Nanobody variants against a bacterial gas vesicle protein

A leucine on one helix of the target, a bacterial gas vesicle protein, was the landmark of this site. Hydrophobic side chains from the starting nanobody's framework, CDR1 and CDR3 gathered around it. All structures and outcomes described here were computed, and none was checked by experiment.

Target sequence: MYTYAFFKSPKHPLQLTEGIAGDLAVIERGVLSALVEPDLEFENIQNDDTQLVQAVLTHDRVICDLFWQVTILPLRFGTQFLSYDRLIDHLSENHEKYLEKLNQLEGKAEYRLKLTPIELELPANPETNGSMKGRDYFQAKKQQYQARLDQQDQQQQELQQILSEIEQVYPNTKLKEGADGIDKLYLLIDKREEMTLYQHLNEWQNQYPHWEMGLGEALPPYHFV

Starting binder: EVQLVESGGGLVQPGGSLRLSCAASGFSLSRFANSWVRQAPGKGLEWIGRISESGSTDYNPSLKSLVTISRDNSKNTLYLQMNSLRAEDTATYYCATEIDPSEWPPLDYWGQGTTVTVSS

The predicted pose of the binder on its target:
């Protein structure tokens, strides 16, 4: 039983689209529901790179579409239960845990903040000015190197200040270091406070001119489940 | 059904401008980062630039002054504006979506490409 998400059983009809390979269904257990694709043969998909990519994109779309209708616990791509009965048992065993988590997530969205250092102009490269000689050349080269080190130190100090200020305003945050050296900060924010978040971001962007701050759109709470 | 479909290619004279489109269906482009990549005849892939989920752009330094990437989220469409086209810009142009969920390695999804020919 391929499973997308858990949510509180809604009092309104859901608008469901196609899943990875077929129709979606809702399985109810008390006040909890699961969105499933009962006829999905997932083993065939994970062995084919083309189908795998399509399935991942479709899983994310299904999660995003549902997120805008109800509060959800999004499940990882590839989450399956052996049967209907096993899914029902899982919901029963985790009923209070999932209900508490869903209550904590109600009205909230995850936002990804990407912090990218901006390179500043350094003093002119002395090698591009062929009139410099001897001791003057070496002093200019040393000055250029020191300016680069000073820029790196300032950016690191600013990063620590930025992270501290964000944590003071939004204590429910998660930092992930990127393999590309770009840090990603995940914020769990009440959707009604999105404009306040943009206002803080604008203030921080003006205060820290050596950093580009990119904020993504409201997302399902992938990092807060 | 998940698709990326490039369009707007064709024959253009040197010095001309062209705007390519990449229409997505089955998922939202703004959920992911999107890229333009090209392949000239008999050459390898060349990265043109990228637009992030937040709309920030990053370009190949050699192309930065000649290209502009934009995205219209209401139309679920990625654009590549190219100016001052030269014969060396003759290539097949692809859009790609970078899938980077925390549970999976980065995956790329590519369109079929659109061909641009710059010739007098």
């Amino acid at each position: 039983m391929y499973t997308y998400a858990f949510f509180k059983s809604p009092k309104h009809p859901l608008q469901l689209t196609e899943g990875i390979a077929g129709d979606l269904a809702v399985i109810e257990r008390g006040v909890l529901s699961a969105l499933v694709e009962p006829d999905l043969e997932f083993e065939n998909i994970q062995n084919d790179d083309t189908q795998l990519v399509q399935a991942v994109l479709t899983h994310d779309r299904v999660i995003c579409d549902l997120f805008w209708q109800v509060t959800i616990l999004p499940l990882r791509f590839g989450t399956q239960f052996l049967s209907y009965d096993r899914l029902i048992d899982h919901l029963s065993e985790n009923h209070e845990k999932y209900l508490e988590k869903l209550n904590q997530l109600e009205g909230k969205a995850e936002y990804r903040l990407k912090l990218t250092p901006i390179e500043l102009e350094l003093p002119a490269n002395p090698e591009t000015n062929g009139s410099m000689k001897g001791r003057d050349y070496f002093q200019a080269k040393k000055q250029q190197y020191q300016a680069r080190l000073d820029q790196q130190d300032q950016q690191q100090q600013e990063l620590q200040q930025i992270l501290s200020e964000i944590e003071q305003v939004y204590p429910n945050t998660k930092l992930k270091e990127g393999a590309d050296g770009i840090d990603k900060l995940y914020l769990l924010i009440d959707k009604r406070e999105e404009m306040t978040l943009y206002q803080h971001l604008n203030e921080w962007q003006n205060q820290y001119p050596h950093w580009e701050m990119g904020l993504g759109e409201a997302l399902p709470p992938y990092h807060f489940v | 059904e998940v698709q990326l479909v490039e369009s707007g290619g064709g024959l253009v004279q040197p010095g001309g401008s062209l705007r390519l489109s990449c229409a997505a269906s089955g998922f939202s482009l703004s959920r992911f980062a999107n890229s333009w990549v090209r392949q000239a005849p008999g050459k390898g892939l060349e990265w043109i630039g990228r637009i992030s989920e937040s709309g920030s752009t990053d370009y190949n330094p050699s192309l930065k002054s000649l290209v502009t990437i934009s995205r219209d989220n209401s139309k679920n469409t990625l654009y590549l504006q190219m100016n001052s086209l030269r014969a060396e810009d003759t290539a097949t142009y692809y859009c790609a979506t970078e899938i980077d969920p925390s549970e999976w390695p980065p995956l790329d999804y590519w369109g079929q490409g659109t061909t641009v020919t710059v010739s007098s």

Residues are numbered sequentially along each chain, not by an antibody convention. The leucine was target Leu57, and its helix also carried Val53, Asp60 and Arg61. The binder's CDR2 lay against strands bearing target Arg112, Lys114 and Glu212. Each variant was made from, and compared with, the best design so far, called the parent sequence.

1. The first variant combined Gly26→Ala in CDR1 with Arg50→Tyr in CDR2. The glycine backbone had hydrogen-bonded to target Arg61, while the arginine had sat near the like charge of target Lys114. Predicted association was disfavored relative to the parent sequence. No reliable pose emerged. Removing a repulsion would ordinarily help, so the alanine may have strained the loop or the tyrosine may have fitted poorly.

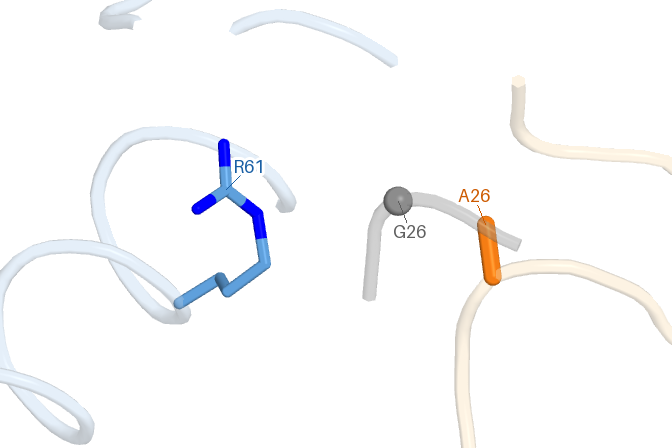
Gly26→Ala beside target Arg61, with the old side chain in gray, the new one in orange and target residues in blue. Here and below, any dashes link polar atoms that lie close in one sampled model; the description keeps to bonds found in a majority of the models.

2. This variant carried Arg31→Ser in CDR1, Glu53→Arg and Ser56→Ile in CDR2, and Asp100→Arg in CDR3. Arg31 had formed a salt bridge with target Asp60 and touched target Leu219, Glu53 had paired with target Arg112, and Ser56 had hydrogen-bonded to target Glu212. Asp100 had lacked a steady partner. The prediction was impaired binding. The binder could not be placed with confidence, but losing salt bridges and adding positive charge near target Arg112 were plausible causes.

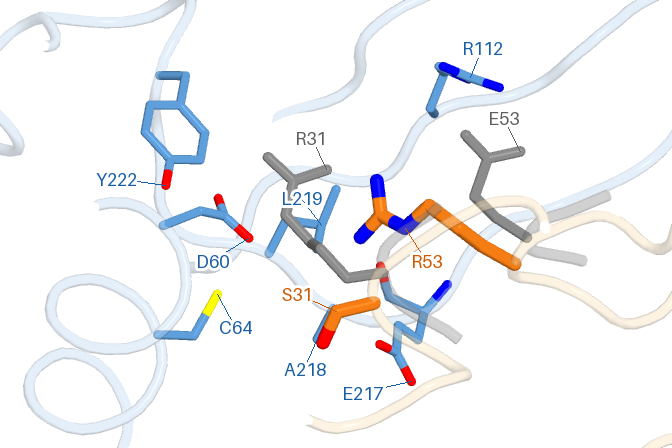
Glu53→Arg and Arg31→Ser, laid onto the earlier design's pose, with target residues including Asp60, Arg112 and Leu219.

3. Ser102→Arg replaced a CDR3 serine that had only grazed target Lys176. Modelled binding was about as strong as in the parent sequence, which was retained. The arginine formed a salt bridge with target Asp60 and lay against target Leu219 and Tyr222. However, the pose shifted, and CDR1 lost its hydrogen bonds to target Arg61 and Glu217, so gains and losses may have cancelled.

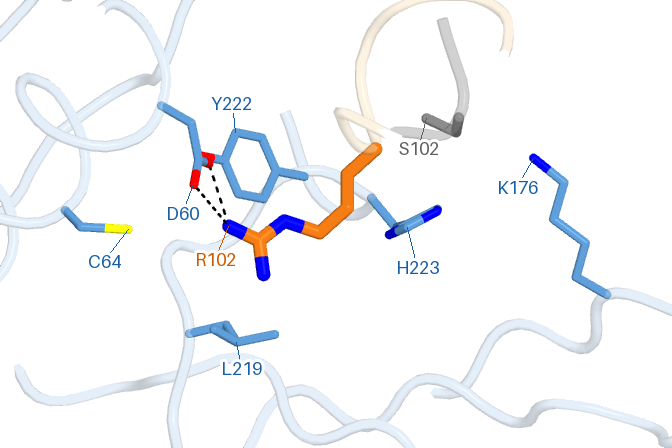
Ser102→Arg with target residues including Asp60, Lys176, Leu219 and Tyr222.

4. Asp108→Leu altered a CDR3 residue in marginal contact with target Val53. The computed verdict was an impaired binder. Its position on the target was uncertain, and the aspartate's faint contact did not explain the loss.

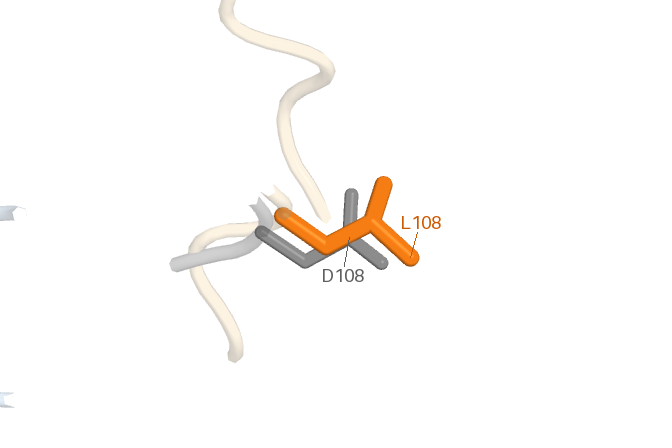
Asp108→Leu, with no target residue near enough to be drawn.

5. Leu107→Ile moved the branch point of a CDR3 side chain that had rested on target Val53. Predicted affinity was roughly maintained, and the parent sequence stayed. The isoleucine met target Leu52 and Val56 in a shifted pose, again without the CDR1 hydrogen bonds to target Arg61 and Glu217. This hydrophobic patch seemed to accept either isomer.

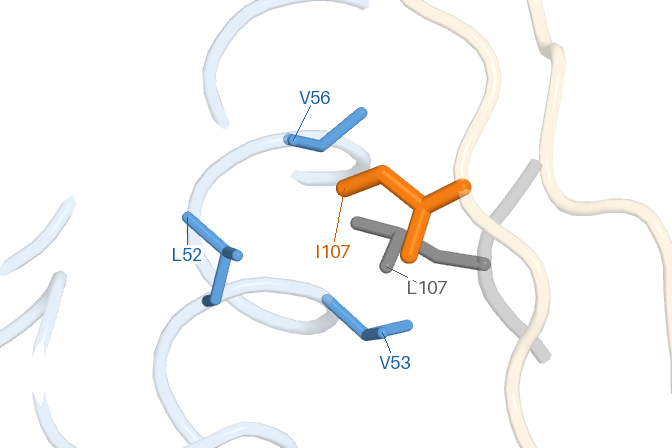
Leu107→Ile with target Leu52, Val53 and Val56.

6. Arg31→Met, Glu53→Gly, Pro101→Trp and Ser102→Gly spanned all three CDRs. Arg31 and Glu53 had formed salt bridges with target Asp60 and Arg112, whereas Pro101 and Ser102 had merely brushed target Val56 and Lys176, respectively. Association was computed to be less favorable than for the parent sequence. No dependable pose was obtained. The same charged residues had been removed in variant 2, which suggested that they mattered, although neither variant isolated them.

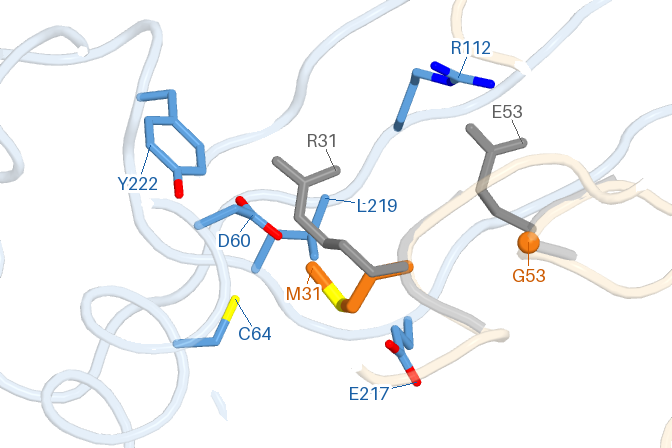
Arg31→Met and Glu53→Gly, laid onto the earlier design's pose, with target residues including Asp60, Arg112 and Leu219.

7. Phe27→Tyr added a hydroxyl to a CDR1 ring that had packed against target Leu57. The prediction was greatly improved binding, and this variant became the parent sequence. The new ring kept the same partner, and binder Tyr109 gained packing against target Gln54. These modest changes did not explain so large a gain, though the hydroxyl may have suited a partly exposed position or steadied the loop.

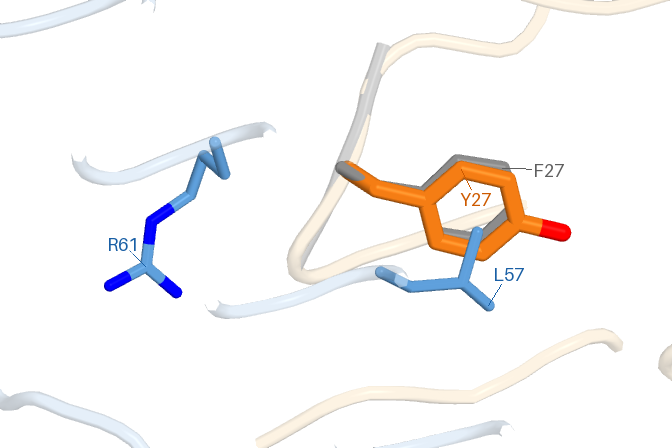
Phe27→Tyr with target Leu57 and Arg61.

8. Ser56→Tyr accompanied the CDR3 replacements Thr97→Ile, Ile99→Tyr and Trp104→Tyr. Ser56 had hydrogen-bonded to target Glu212, and Ile99 had leaned on target Leu57, which Thr97 scarcely reached. In this parent sequence, Trp104 had nestled among target Val56, His59, Asp60, Phe77 and Tyr222. Modelled binding was far weaker. The new contacts could not be established, but a smaller ring at 104 and a bulkier residue at 99 could each have spoiled the fit against the helix.

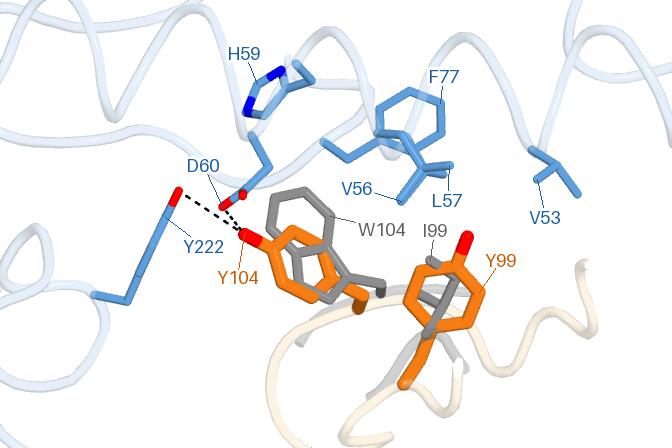
Trp104→Tyr and Ile99→Tyr with target residues including Val56, Leu57, Phe77 and Tyr222.

9. Ser54→Asp in CDR2 came with Pro101→Tyr, Glu103→Asp and Asp108→Thr in CDR3. Ser54 had touched target Gly214, and Glu103 had lain against target Tyr222 and His223. Pro101 had lacked a consistent contact, while Asp108 had grazed target Val53. The computed verdict was an improved binder, and all four replacements were carried forward. Tyr101 packed against target Tyr222, Asp103 formed a salt bridge with target Arg76, and positions 54 and 108 kept their partners. Elsewhere, binder Ser52 gained a hydrogen bond to target Lys114, whose charge no longer lay near binder Arg50, although some other polar contacts were lost. Aromatic packing and better charge pairing may both have contributed.

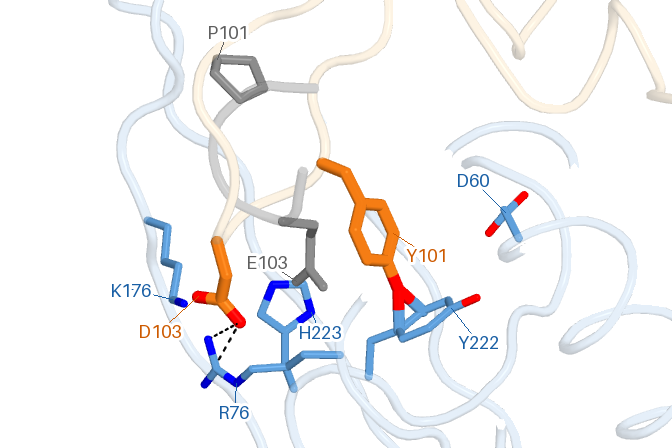
Glu103→Asp and Pro101→Tyr with target residues including Arg76, Tyr222 and His223.

10. Glu53→Asp was combined with Asp100→Gln, Asp103→Tyr and Tyr109→Val in CDR3. The three original acids had paired with target Arg112, Lys184 and Arg76, respectively, with Asp100 also near the like charge of target Asp180. Tyr109 had covered target Val53, Gln54 and Leu57 and hydrogen-bonded to the glutamine. Predicted affinity decreased sharply. Asp53 kept its salt bridge and Tyr103 hydrogen-bonded to target Arg76, but Gln100 found no steady partner and Val109 reached only target Val53. Binder Gly26 also lost its hydrogen bond. Reduced coverage of the helix and the missing salt bridges probably shared the blame.

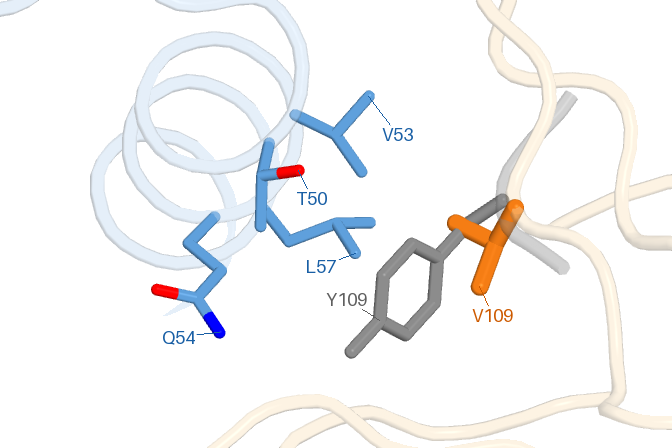
Tyr109→Val with target Thr50, Val53, Gln54 and Leu57.

11. Tyr101→Ile and Asp103→Gly replaced the ring that had met target Tyr222 and the acid that had paired with target Arg76. Predicted association was on par with the parent sequence, which was kept. Ile101 packed against target Asp60 and Tyr222, Gly103 hardly reached target Arg76, and binder Asp100 gained a salt bridge with target Arg112. Either the ring and the acid were dispensable, or the new contacts compensated for them.

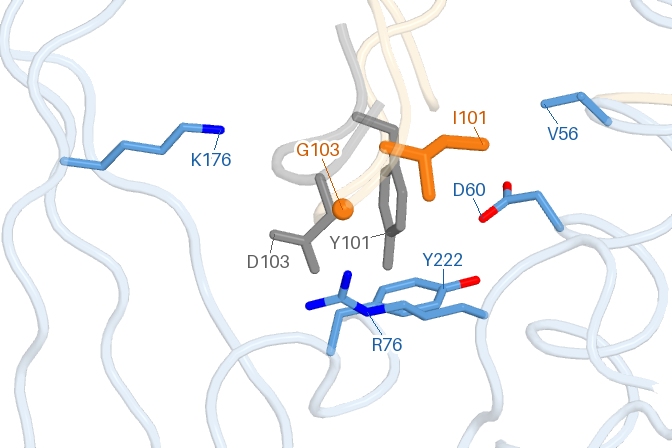
Tyr101→Ile and Asp103→Gly with target residues including Asp60, Arg76 and Tyr222.

12. Gly26→Gln, Ser52→Gln, Thr97→Trp and Ser102→Thr each enlarged a CDR residue. Gly26, Ser52 and Ser102 had hydrogen-bonded to target Arg61, Lys114 and His223, respectively, and Thr97 had lightly touched target Leu57. The prediction was severely impaired binding. Gln52 preserved its hydrogen bond and Trp97 packed against target Leu57, but Gln26 lost the backbone bond and Thr102 made no lasting contact. Together with variant 1, this hinted that position 26 needed glycine's backbone freedom, although it was never changed alone.

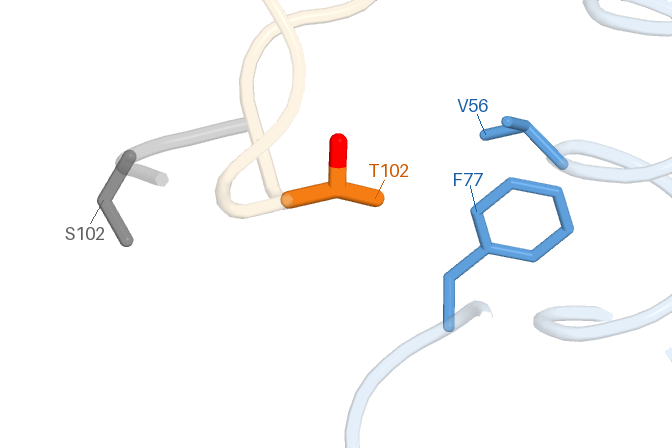
Ser102→Thr, with the old binder laid onto the new pose and target Val56 and Phe77 drawn.

13. Asp54→Ser restored the starting residue in CDR2, and Ser102→Trp placed a large ring in CDR3. Asp54 had rested on target Gly214, while Ser102 had touched and hydrogen-bonded to target His223. Modelled binding was stronger than in the parent sequence, and both replacements were adopted. Trp102 lay among target Pro74, Leu75, Arg76, Tyr222, His223 and Val225 and hydrogen-bonded to the backbone of that tyrosine. Ser54 contacted target Gly214 and Leu215, and nearby binder Glu53 and Ser56 gained polar contacts with target Lys114 and Glu212. The indole plausibly helped by filling the space between target loops, but the CDR2 change may also have contributed.

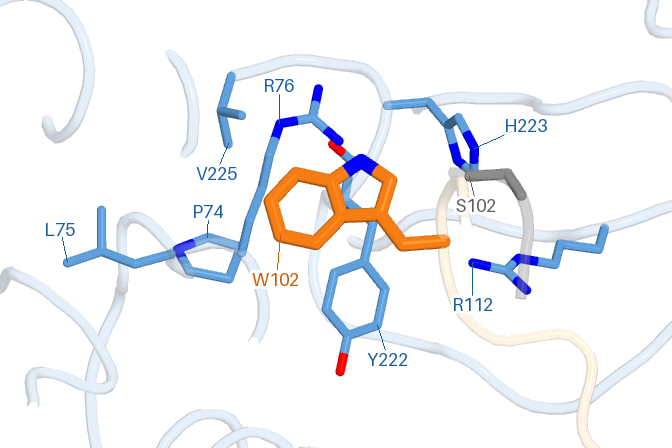
Ser102→Trp with target residues including Pro74, Leu75, Arg76, Tyr222, His223 and Val225.

14. Tyr27→Glu exchanged the CDR1 ring that had covered target Leu57 for an acid. The computed verdict was a greatly impaired binder. No trustworthy pose remained. Phenylalanine and tyrosine had both offered the leucine a broad nonpolar face, which a charged side chain presumably could not supply.

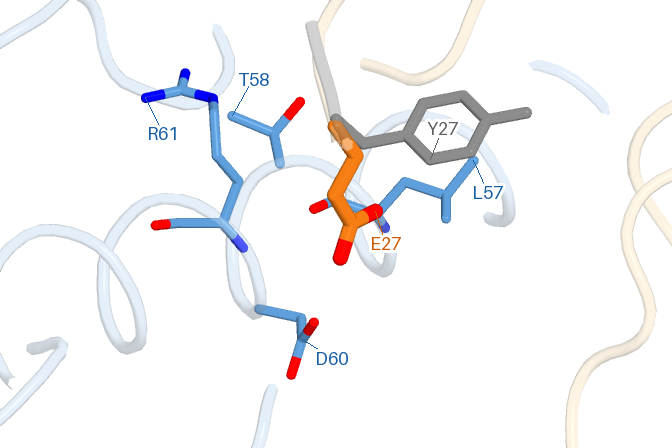
Tyr27→Glu, laid onto the earlier design's pose, with target Leu57, Thr58, Asp60 and Arg61.

The best design overall was variant 13, which was predicted to bind far better than the start and had a confidently modelled interface. Its net replacements were Phe27→Tyr, Pro101→Tyr, Ser102→Trp, Glu103→Asp and Asp108→Thr.

Final binder: EVQLVESGGGLVQPGGSLRLSCAASGYSLSRFANSWVRQAPGKGLEWIGRISESGSTDYNPSLKSLVTISRDNSKNTLYLQMNSLRAEDTATYYCATEIDYWDWPPLTYWGQGTTVTVSS

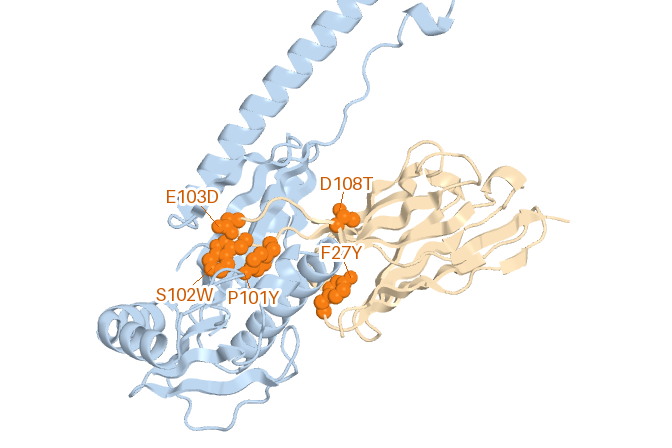
The final complex, with the target in pale blue, the binder in pale orange and the side chains that differ from the start as orange spheres.

Taken together, the predictions favored a binder that surrounded target Leu57 with hydrophobic and aromatic side chains, here Val2, Tyr27, Phe32, Ile99 and Tyr109. The clearest preference was at binder position 27, where single replacements placed tyrosine far above both phenylalanine and glutamate. In CDR3, the favored design set Trp102 between the target's loops, with Tyr101, Trp104 and Leu107 against the helix and its surroundings. Isoleucine appeared tolerable at 101 and 107, as did glycine at 103.

Around this core, the predictions favored complementary charges, with binder Arg31 facing target Asp60 and binder Glu53 facing target Arg112 or Lys114, and they favored keeping binder Gly26 beside target Arg61. They argued directly against glutamate at binder position 27 and leucine at 108. With less certainty, because those replacements came in groups, they also argued against enlarging Gly26, removing the charges at 31 and 53, and shrinking Trp104 or Tyr109.